The binder covers a patch of a CHRD domain-containing protein from a Vulcanimicrobiota bacterium, where strands and their flanking loops present hydrophobic side chains, scattered charges and exposed backbone. The binder is a nanobody (VHH), numbered sequentially rather than by an antibody scheme. All structures and binding effects described here are computed, not measured, and may be mistaken.

Target sequence: MKLNAQNGSGENGSATLTDGNGGVTVVISLTGAPASAQPAHIHDGTCADLKGVAYALKDVVNGSSTTSVPGTTVAALMAKPYAINVHESAANLGKYVACGELTASSSM

Starting nanobody: ELQLVESGGGLVQAGGSLTVSCAASGDISNVLFMGWSRQAPGKERELVAEIDDGGYTNYADTVKGRFTISRDNAKNTLYLQMNSLKPEDTAMYYCAALEKGGPYSGGQHWGQGTQVTVSG

Modelled complex:
Amino acid sequence: MKLNAQNGSGENGSATLTDGNGGVTVVISLTGAPASAQPAHIHDGTCADLKGVAYALKDVVNGSSTTSVPGTTVAALMAKPYAINVHESAANLGKYVACGELTASSSM
Amino acid sequence: ELQLVESGGGLVQAGGSLTVSCAASGDISNVLFMGWSRQAPGKERELVAEIDDGGYTNYADTVKGRFTISRDNAKNTLYLQMNSLKPEDTAMYYCAALEKGGPYSGGQHWGQGTQVTVSG
């Protein structure tokens, strides 16, 4: 799935979700990302209407993050609106730098 | 307006334990998640623990296995239990909340902080 830059960050890329071993592996890959850690989550809602955290992901460091999310499946994550959002830093969580919606668009 | 008040900081010996608390008041209906951050002198602020509405928790690697975040929903109070404290844990500890803002941003809130000092 695609992650689009937010707020002029220049951070674009993708997330790959793979079922396995009682959970989902989420791999984030961004270009234009800094070396410093950027917090990431799976949120309820959409990129335009981001709601609470459903699952925490490993910080994106040098544009990379790999997280094993237990107790869910790719099918469950596709069954309702979720978005992967990356925040600028722990000191500025309110500036979003990349986001993508897990649910395919209506033109799927 | 959302207000966050930390308490419970203090001086503790290395290897000791301490619990810090954060009381949240005001309108919490737009809070996306809450957590604990810390900032040592001359260092950047780092997010050490977070908890969502469903009770899902996440920790920085530097504190995993030693710190536990929890929440009392009846009191709107966030806790951080810190065990096996090290001098490196010395920092000002801030309660943090992220409120929903505009479509692509949010409002970050901080308390005044509570100092934790680990000697030894």

Initially, the nanobody's CDR1 lies against target Lys51, Gly52 and Val53, and CDR2 meets target His41, Val53, Tyr55 and Ala56. CDR3 reaches from target Gln6 and Asn7 to target Leu93 and Gly94. Each step makes replacements in the working design, the best nanobody so far, and is judged against it. Residues belong to the binder unless marked as the target's.

## Step 1: Gly106→Ser

Gly106 in CDR3 forms a backbone-to-backbone hydrogen bond with target Gly94. With serine in its place, predicted affinity decreases. The variant cannot be placed reliably on the target, so its contacts are unknown, but this close approach may depend on glycine's small size or flexibility.

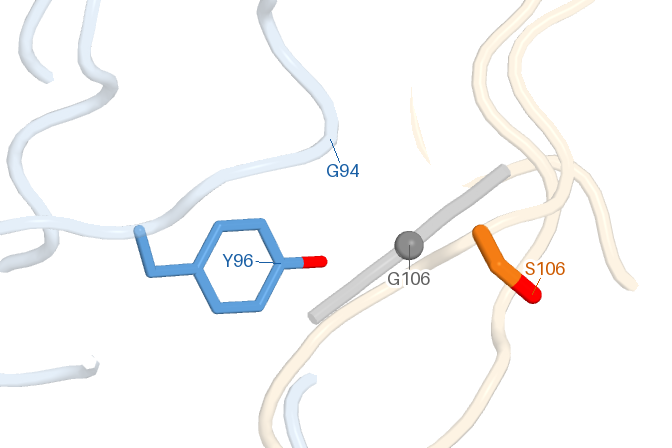
Gly106→Ser is overlaid on the earlier pose near target Gly94 and Tyr96, with the old residue gray, the new one orange and target residues blue. Throughout, dashed lines are the polar contacts of just the one model drawn; the description keeps to bonds found in a majority of the models.

## Step 2: Tyr56→Arg

Tyr56 in CDR2 rests on target Tyr55 and Ala56. Arginine is computed to be favorable and enters the working design. It forms a salt bridge with target Asp44 and a hydrogen bond to the backbone of target Val53, while binder Leu32 loses contact with target Gly52. A long hydrogen-bond donor probably reaches polar partners that the ring leaves unused.

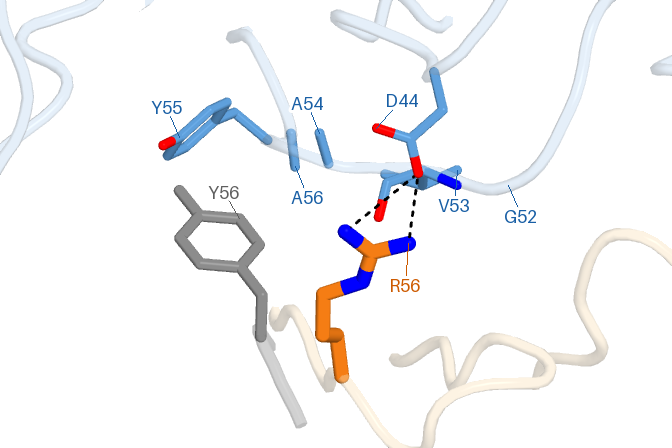
Tyr56→Arg is shown with target Asp44, Val53, Tyr55 and Ala56.

## Step 3: Leu32→Tyr + Pro103→Thr + Gln108→Asn

Leu32 lies against target Lys51, Pro103 grazes target Ala48, and Gln108 both touches target Leu93 and hydrogen-bonds to its backbone. Predicted affinity decreases sharply, and no dependable bound arrangement emerges. Tyrosine may crowd CDR1, or the shorter asparagine may fall short of its partner, but the effects cannot be separated.

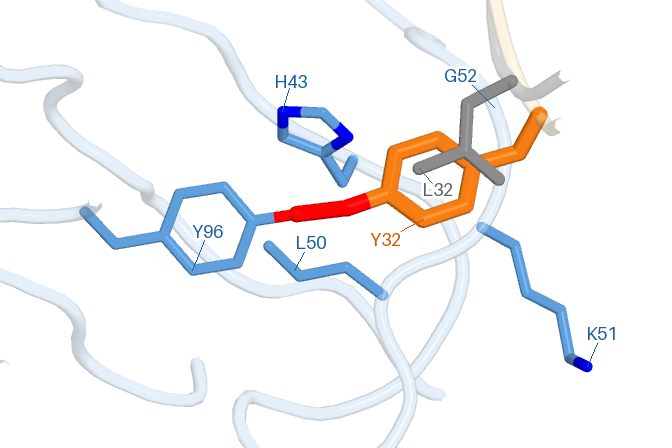
Leu32→Tyr appears beside target Leu50, Lys51 and Gly52.

## Step 4: Phe33→Leu + Arg56→Tyr + Tyr104→Pro

Phe33 sits against target His41, His43, Val53 and Leu93, and Arg56 bonds to target Asp44 and Val53. Tyr104 covers target Gln6, Cys47 and Ala48, its backbone bonding to target Asn7. The combination is computed to be strongly unfavorable, with no reliable placement. Reversing step 2 probably contributes, and losing the central Phe33 ring may add to the cost.

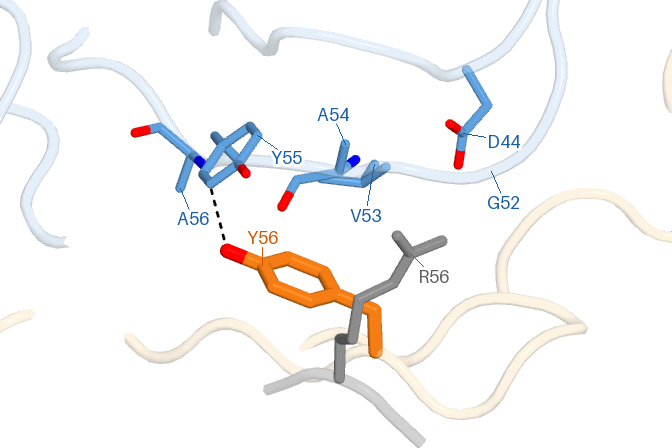
Arg56→Tyr is drawn with target Asp44 and the stretch from Gly52 to Ala56.

## Step 5: Arg56→Lys + Leu98→Pro + Tyr104→Arg

Arg56 and Tyr104 hold the contacts just described, and Leu98 in CDR3 leans on target Leu93. A large decrease in predicted affinity follows. The complex is too uncertain to assign contacts. Proline could distort CDR3 by restricting its backbone, although either of the other replacements may share responsibility.

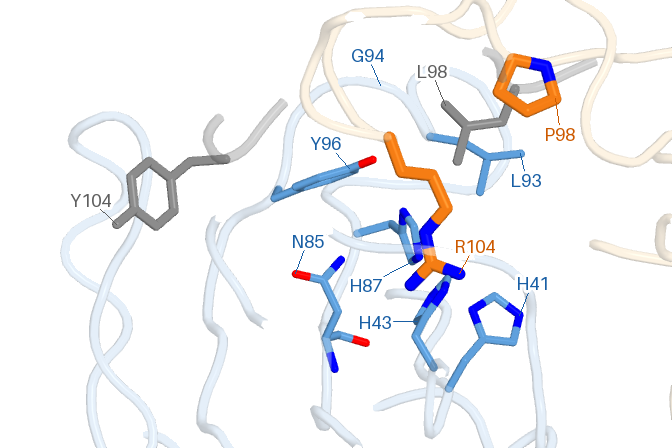
Leu98→Pro + Tyr104→Arg are overlaid on the earlier pose near target His87, Leu93, Gly94 and Tyr96.

## Step 6: Asn58→Ile + Lys100→Tyr + Ser105→Met

Asn58 touches target Ala56, Lys100 forms a salt bridge with target Asp49, and Ser105 brushes target Asn7, Gly94 and Tyr96. Predicted affinity is essentially unchanged, so the working design stands. Ile58 and Tyr100 pack against the same partners as before, and Met105 remains marginal. The salt bridge seems dispensable, unless the new packing offsets its loss.

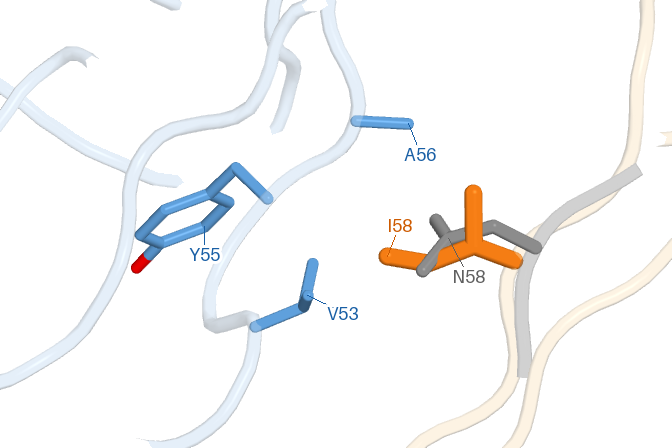
Asn58→Ile is shown near target Val53, Tyr55 and Ala56.

## Step 7: Tyr104→Ile

Tyr104 lies across target Gln6, Cys47 and Ala48. Isoleucine leaves predicted affinity about level and is not retained. It keeps the backbone hydrogen bond to target Asn7 and shifts its packing onto that residue, while binder Gln108 gains a bond to the backbone of target Gly94. The aromatic ring itself appears unnecessary.

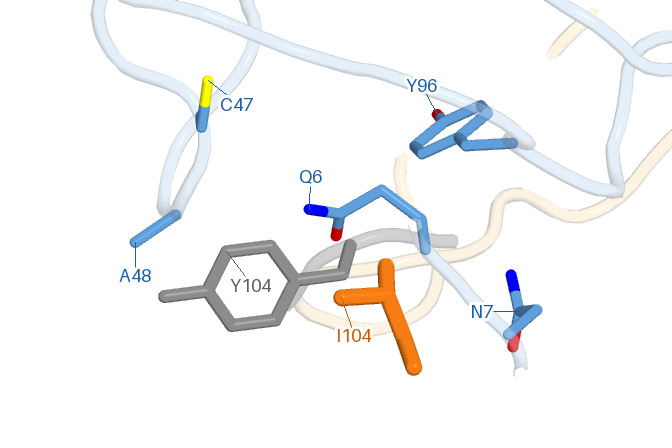
Tyr104→Ile appears among target Gln6, Asn7, Cys47 and Ala48.

## Step 8: Asp52→Ala

Asp52 in CDR2 only skims target Gly52 and Val53. Alanine is computed to be neutral and is not adopted. It packs against target Val53, and binder Leu32 regains target Gly52. Binder Arg56 trades its salt bridge for contact with target Tyr55, so gains and losses may cancel.

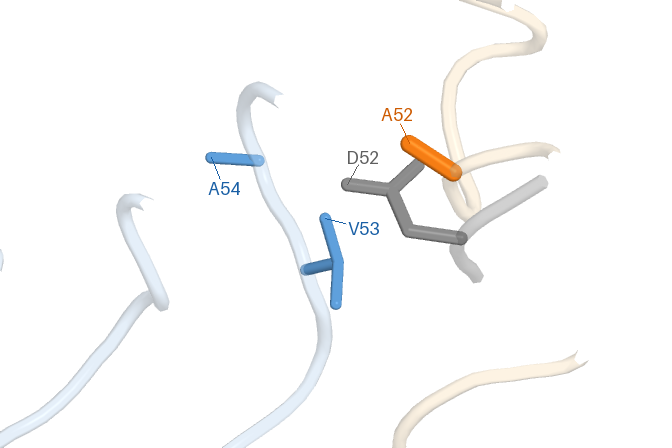
Asp52→Ala is seen by target Val53 and Ala54, with the old binder overlaid on the new pose.

## Step 9: Glu50→His

Glu50 in CDR2 hydrogen-bonds to target His41. Predicted affinity holds steady with histidine, and glutamate stays in the working design. His50 preserves the bond and adds contact with target Val53, suggesting that hydrogen bonding matters more here than negative charge.

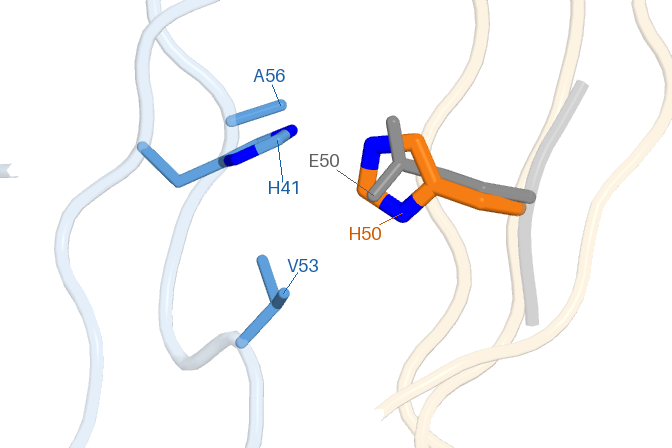
Glu50→His is drawn with target His41, Val53 and Ala56.

## Step 10: Tyr104→Glu

An acidic side chain replaces the ring that covers target Gln6, Cys47 and Ala48. There is no appreciable change in predicted affinity, and tyrosine remains. Glu104 touches target Gln6 and Asn7, keeps the existing backbone bond, and adds bonds to the backbones of target Asn7 and Tyr96.

Elsewhere, Arg56 and Gln108 gain bonds to the target backbone, but Arg56 loses its salt bridge and Leu98 leaves target Leu93. These shifts plausibly balance.

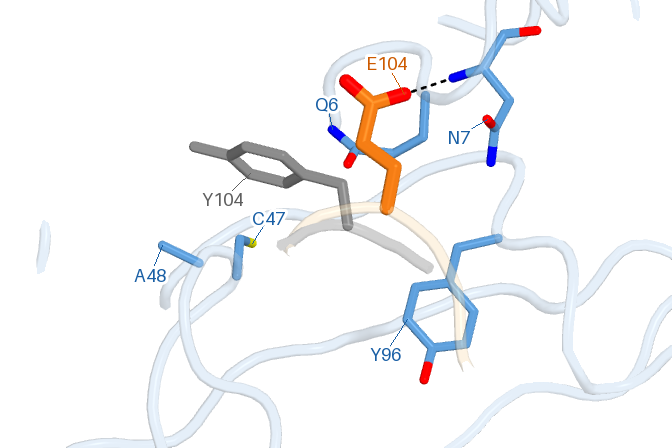
Tyr104→Glu is shown with target Gln6, Asn7, Cys47, Ala48 and Tyr96.

## Step 11: Asp52→Leu + Asp53→Val + Gln108→His

Asp52 makes only glancing contact with target Gly52 and Val53, Asp53 has no consistent partner, and Gln108 engages target Leu93. Predicted affinity increases, and all three replacements are carried forward.

Leu52 packs against target Val53, Tyr55 and Ala56. Binder Val53 lies on target Gly52 and Val53, and both it and binder Leu32 now form backbone-to-backbone hydrogen bonds with target Val53. His108 touches target Ala91 and Leu93 and bonds to their backbones, while Arg56 exchanges its salt bridge for packing on target Tyr55. Nonpolar residues probably settle against this surface more readily than aspartates, which are costly to strip of water, but no single replacement can be credited.

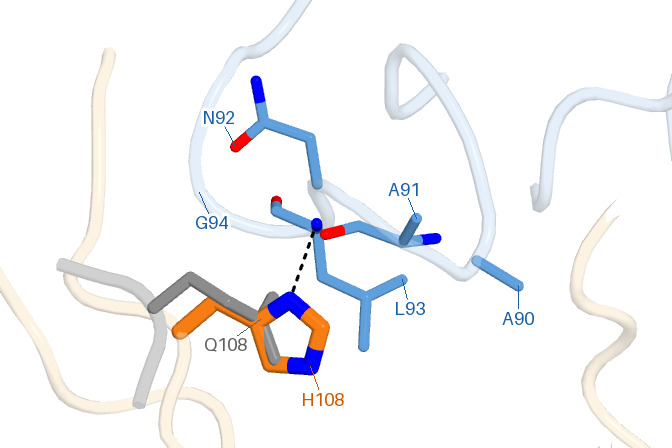
Gln108→His appears beside the target loop from Ala90 to Gly94.

## Step 12: Ser105→Lys + Gly106→Val + His108→Gln

Ser105 brushes target Gly94 and Tyr96, Gly106 bonds to target Gly94, and His108 holds target Ala91 and Leu93. Together the replacements are computed to be unfavorable. Lys105 finds no stable partner, and Val106 touches target Gly94 and Tyr96 without the backbone bond. Gln108 engages target Asn92 through Gly94, and binder Tyr104 loses its bond to target Asn7. As in step 1, a side chain at binder position 106 may disturb the loop's fit.

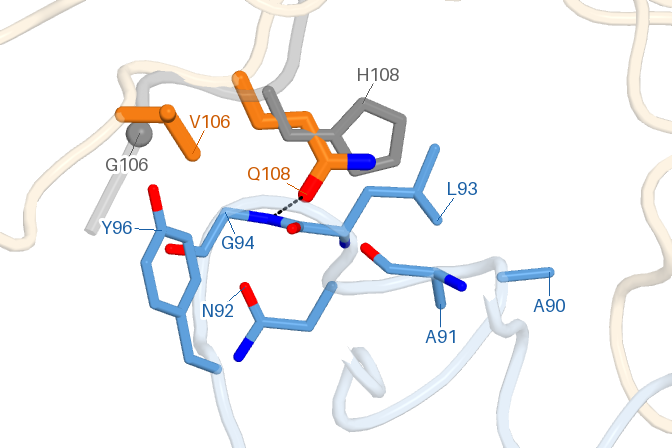
Gly106→Val + His108→Gln are shown with target Ala91, Leu93, Gly94 and Tyr96.

## Step 13: Gly54→Arg

Gly54 in CDR2 makes no lasting contact with the target. With arginine, predicted affinity increases, and the variant becomes the working design. Arg54 forms a salt bridge with target Asp44, the partner Arg56 released in step 11. Binder Val53 gains target Ala54, while Leu52 loses target Ala56. The likely benefit is a charge pair supplied by a previously idle position.

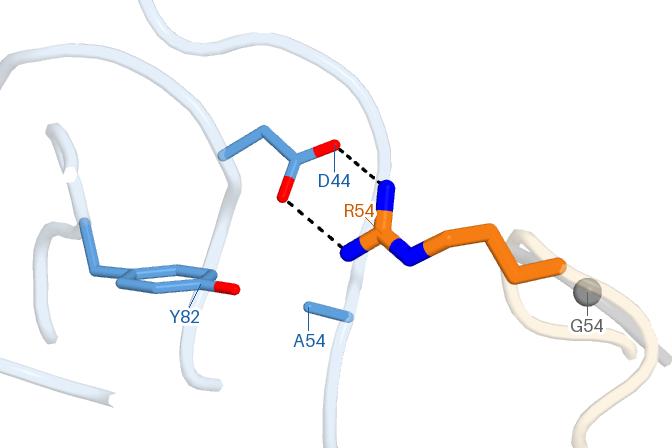
Gly54→Arg is drawn with target Asp44, Ala54 and Tyr82.

## Step 14: Asn58→Thr

Asn58 rests against target Ala56. Threonine makes no clear difference to predicted affinity and is not kept. It preserves that contact, and binder Phe33 gains packing on target His41. Together with the isoleucine of step 6, this suggests a tolerant position.

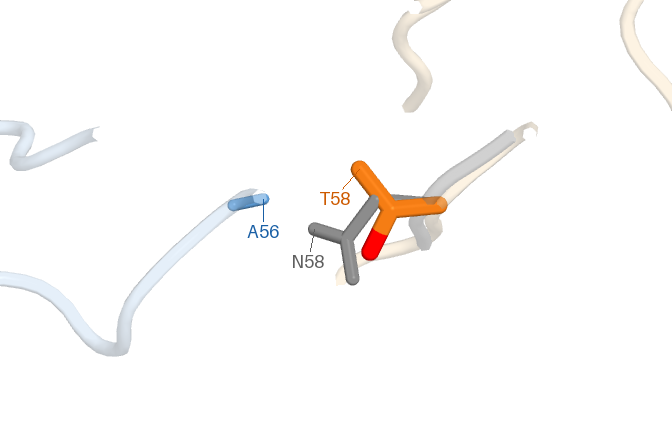
Asn58→Thr is seen next to target Ala56.

## Step 15: Arg56→Tyr + Tyr104→Pro + His108→Gln

Arg56 now packs against and hydrogen-bonds to target Tyr55. Tyr104 covers target Gln6, Cys47 and Ala48, and His108 holds target Ala91 and Leu93. Predicted affinity decreases steeply.

Tyr56 merely grazes target Ala54, and Gln108 keeps target Leu93 but not Ala91. Framework residues Glu44 and Arg45 lose their packing on target Ser36 and Ala90, respectively. Pro104 still makes backbone bonds, to target Asn7 and Tyr96, so the cost may lie more with the two reversions, though neither is isolated.

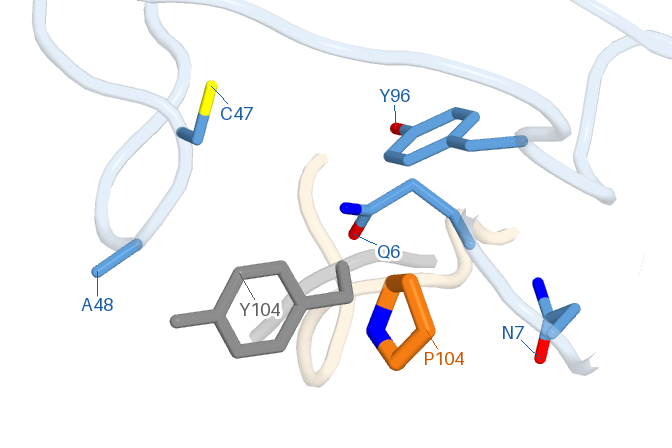
Tyr104→Pro appears among target Gln6, Asn7 and Tyr96.

## Step 16: Ala96→Leu + Leu98→Phe + Ser105→Tyr

In CDR3, Ala96 just reaches target Leu93, Leu98 contacts target Leu93 and Tyr96, and Ser105 skims target Gly94 and Tyr96. Enlarging all three is computed to be highly unfavorable. Leu96 meets target Leu93, Phe98 adds target His87, and Tyr105 reaches target Asn7 and Lys95. However, His108 loses its packing on target Ala91, and the same framework contacts disappear as in step 15. The added bulk may push neighboring parts of the binder away.

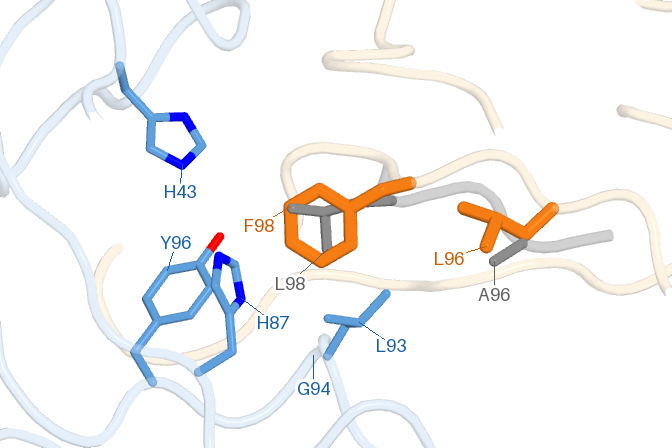
Ala96→Leu + Leu98→Phe are shown with target His87, Leu93 and Tyr96.

## Step 17: Leu32→Ile + Leu52→Ile + His108→Val

Leu32 touches target Leu50 and Lys51 and pairs with the backbone of target Val53. Leu52 lies on target Val53 and Tyr55, and His108 bonds to target Ala91 and Leu93. Predicted affinity decreases greatly, leaving no trustworthy model of the complex. Valine cannot make histidine's side-chain hydrogen bonds, and isoleucine's branching near the backbone may hinder close approach, but the cause remains unresolved.

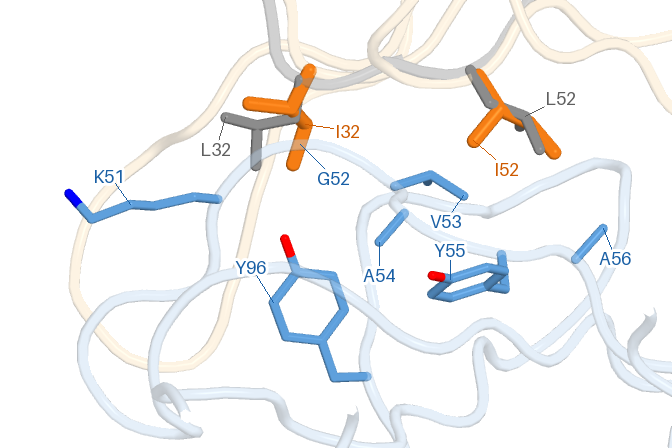
Leu32→Ile + Leu52→Ile are drawn along the target stretch from Lys51 to Ala56.

## Step 18: Arg56→Phe

Arg56 engages target Tyr55 through both packing and a hydrogen bond. Phenylalanine is computed to be unfavorable. It makes no persistent contact, and binder Val53 loses target Ala54. In keeping with the tyrosine variants, this position seems to suit a long, flexible donor better than an aromatic ring.

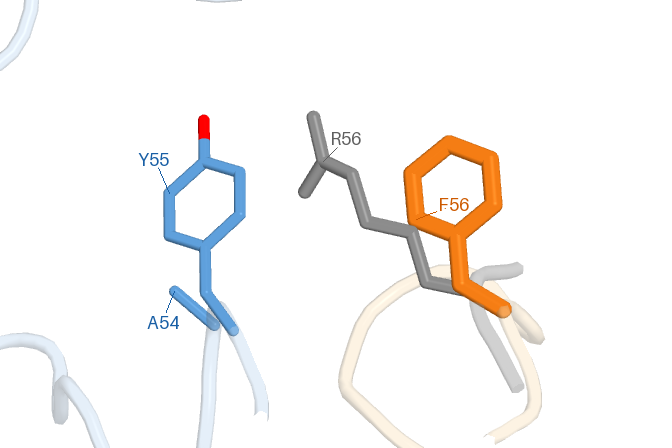
Arg56→Phe is shown beside target Ala54 and Tyr55.

## The resulting design and the target's preferences

The best design overall is that of step 13, carrying Asp52→Leu + Asp53→Val + Gly54→Arg + Tyr56→Arg + Gln108→His. Its predicted affinity is far higher than that of the starting nanobody, although its interface is modelled with only moderate confidence.

Final nanobody: ELQLVESGGGLVQAGGSLTVSCAASGDISNVLFMGWSRQAPGKERELVAEILVRGRTNYADTVKGRFTISRDNAKNTLYLQMNSLKPEDTAMYYCAALEKGGPYSGGHHWGQGTQVTVSG

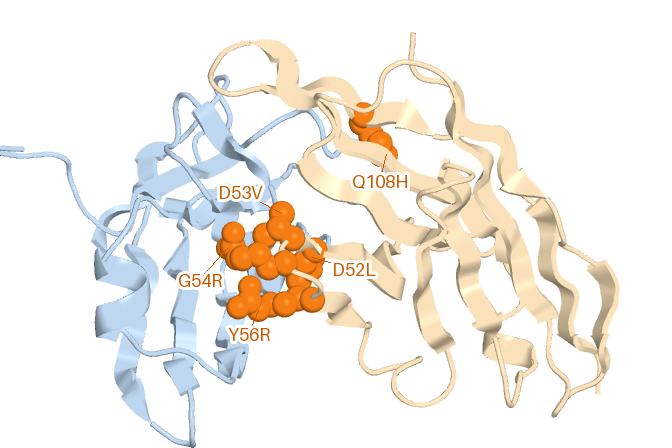
The whole final complex shows the target in pale blue and the binder in pale orange, with side chains that differ from the start as orange spheres.

The predictions favor a binder that lies close against the backbone around target Val53. Binder Leu32 and Val53 supply the backbone hydrogen bonds, with Phe33 and Leu52 packing alongside. Nonpolar residues at binder positions 52 and 53 are favored as a set with His108, which bonds to the backbone of target Ala91 and Leu93. The clearest individual preferences are for arginine at binder position 54, facing target Asp44, and at 56, facing target Tyr55.

In CDR3, the predictions favor keeping Gly106 against target Gly94 and a moderately sized hydrophobic residue, Leu98, against target Leu93. Binder position 50 accepts either glutamate or histidine as a hydrogen-bond partner for target His41, and positions 58 and 104 tolerate varied side chains without a computed gain. The changes to avoid are an aromatic ring at binder position 56 and a side chain at 106. On the weaker evidence of combined replacements, the predictions also disfavor enlarging positions 96, 98 and 105 together, or disturbing Leu32, Phe33 and His108.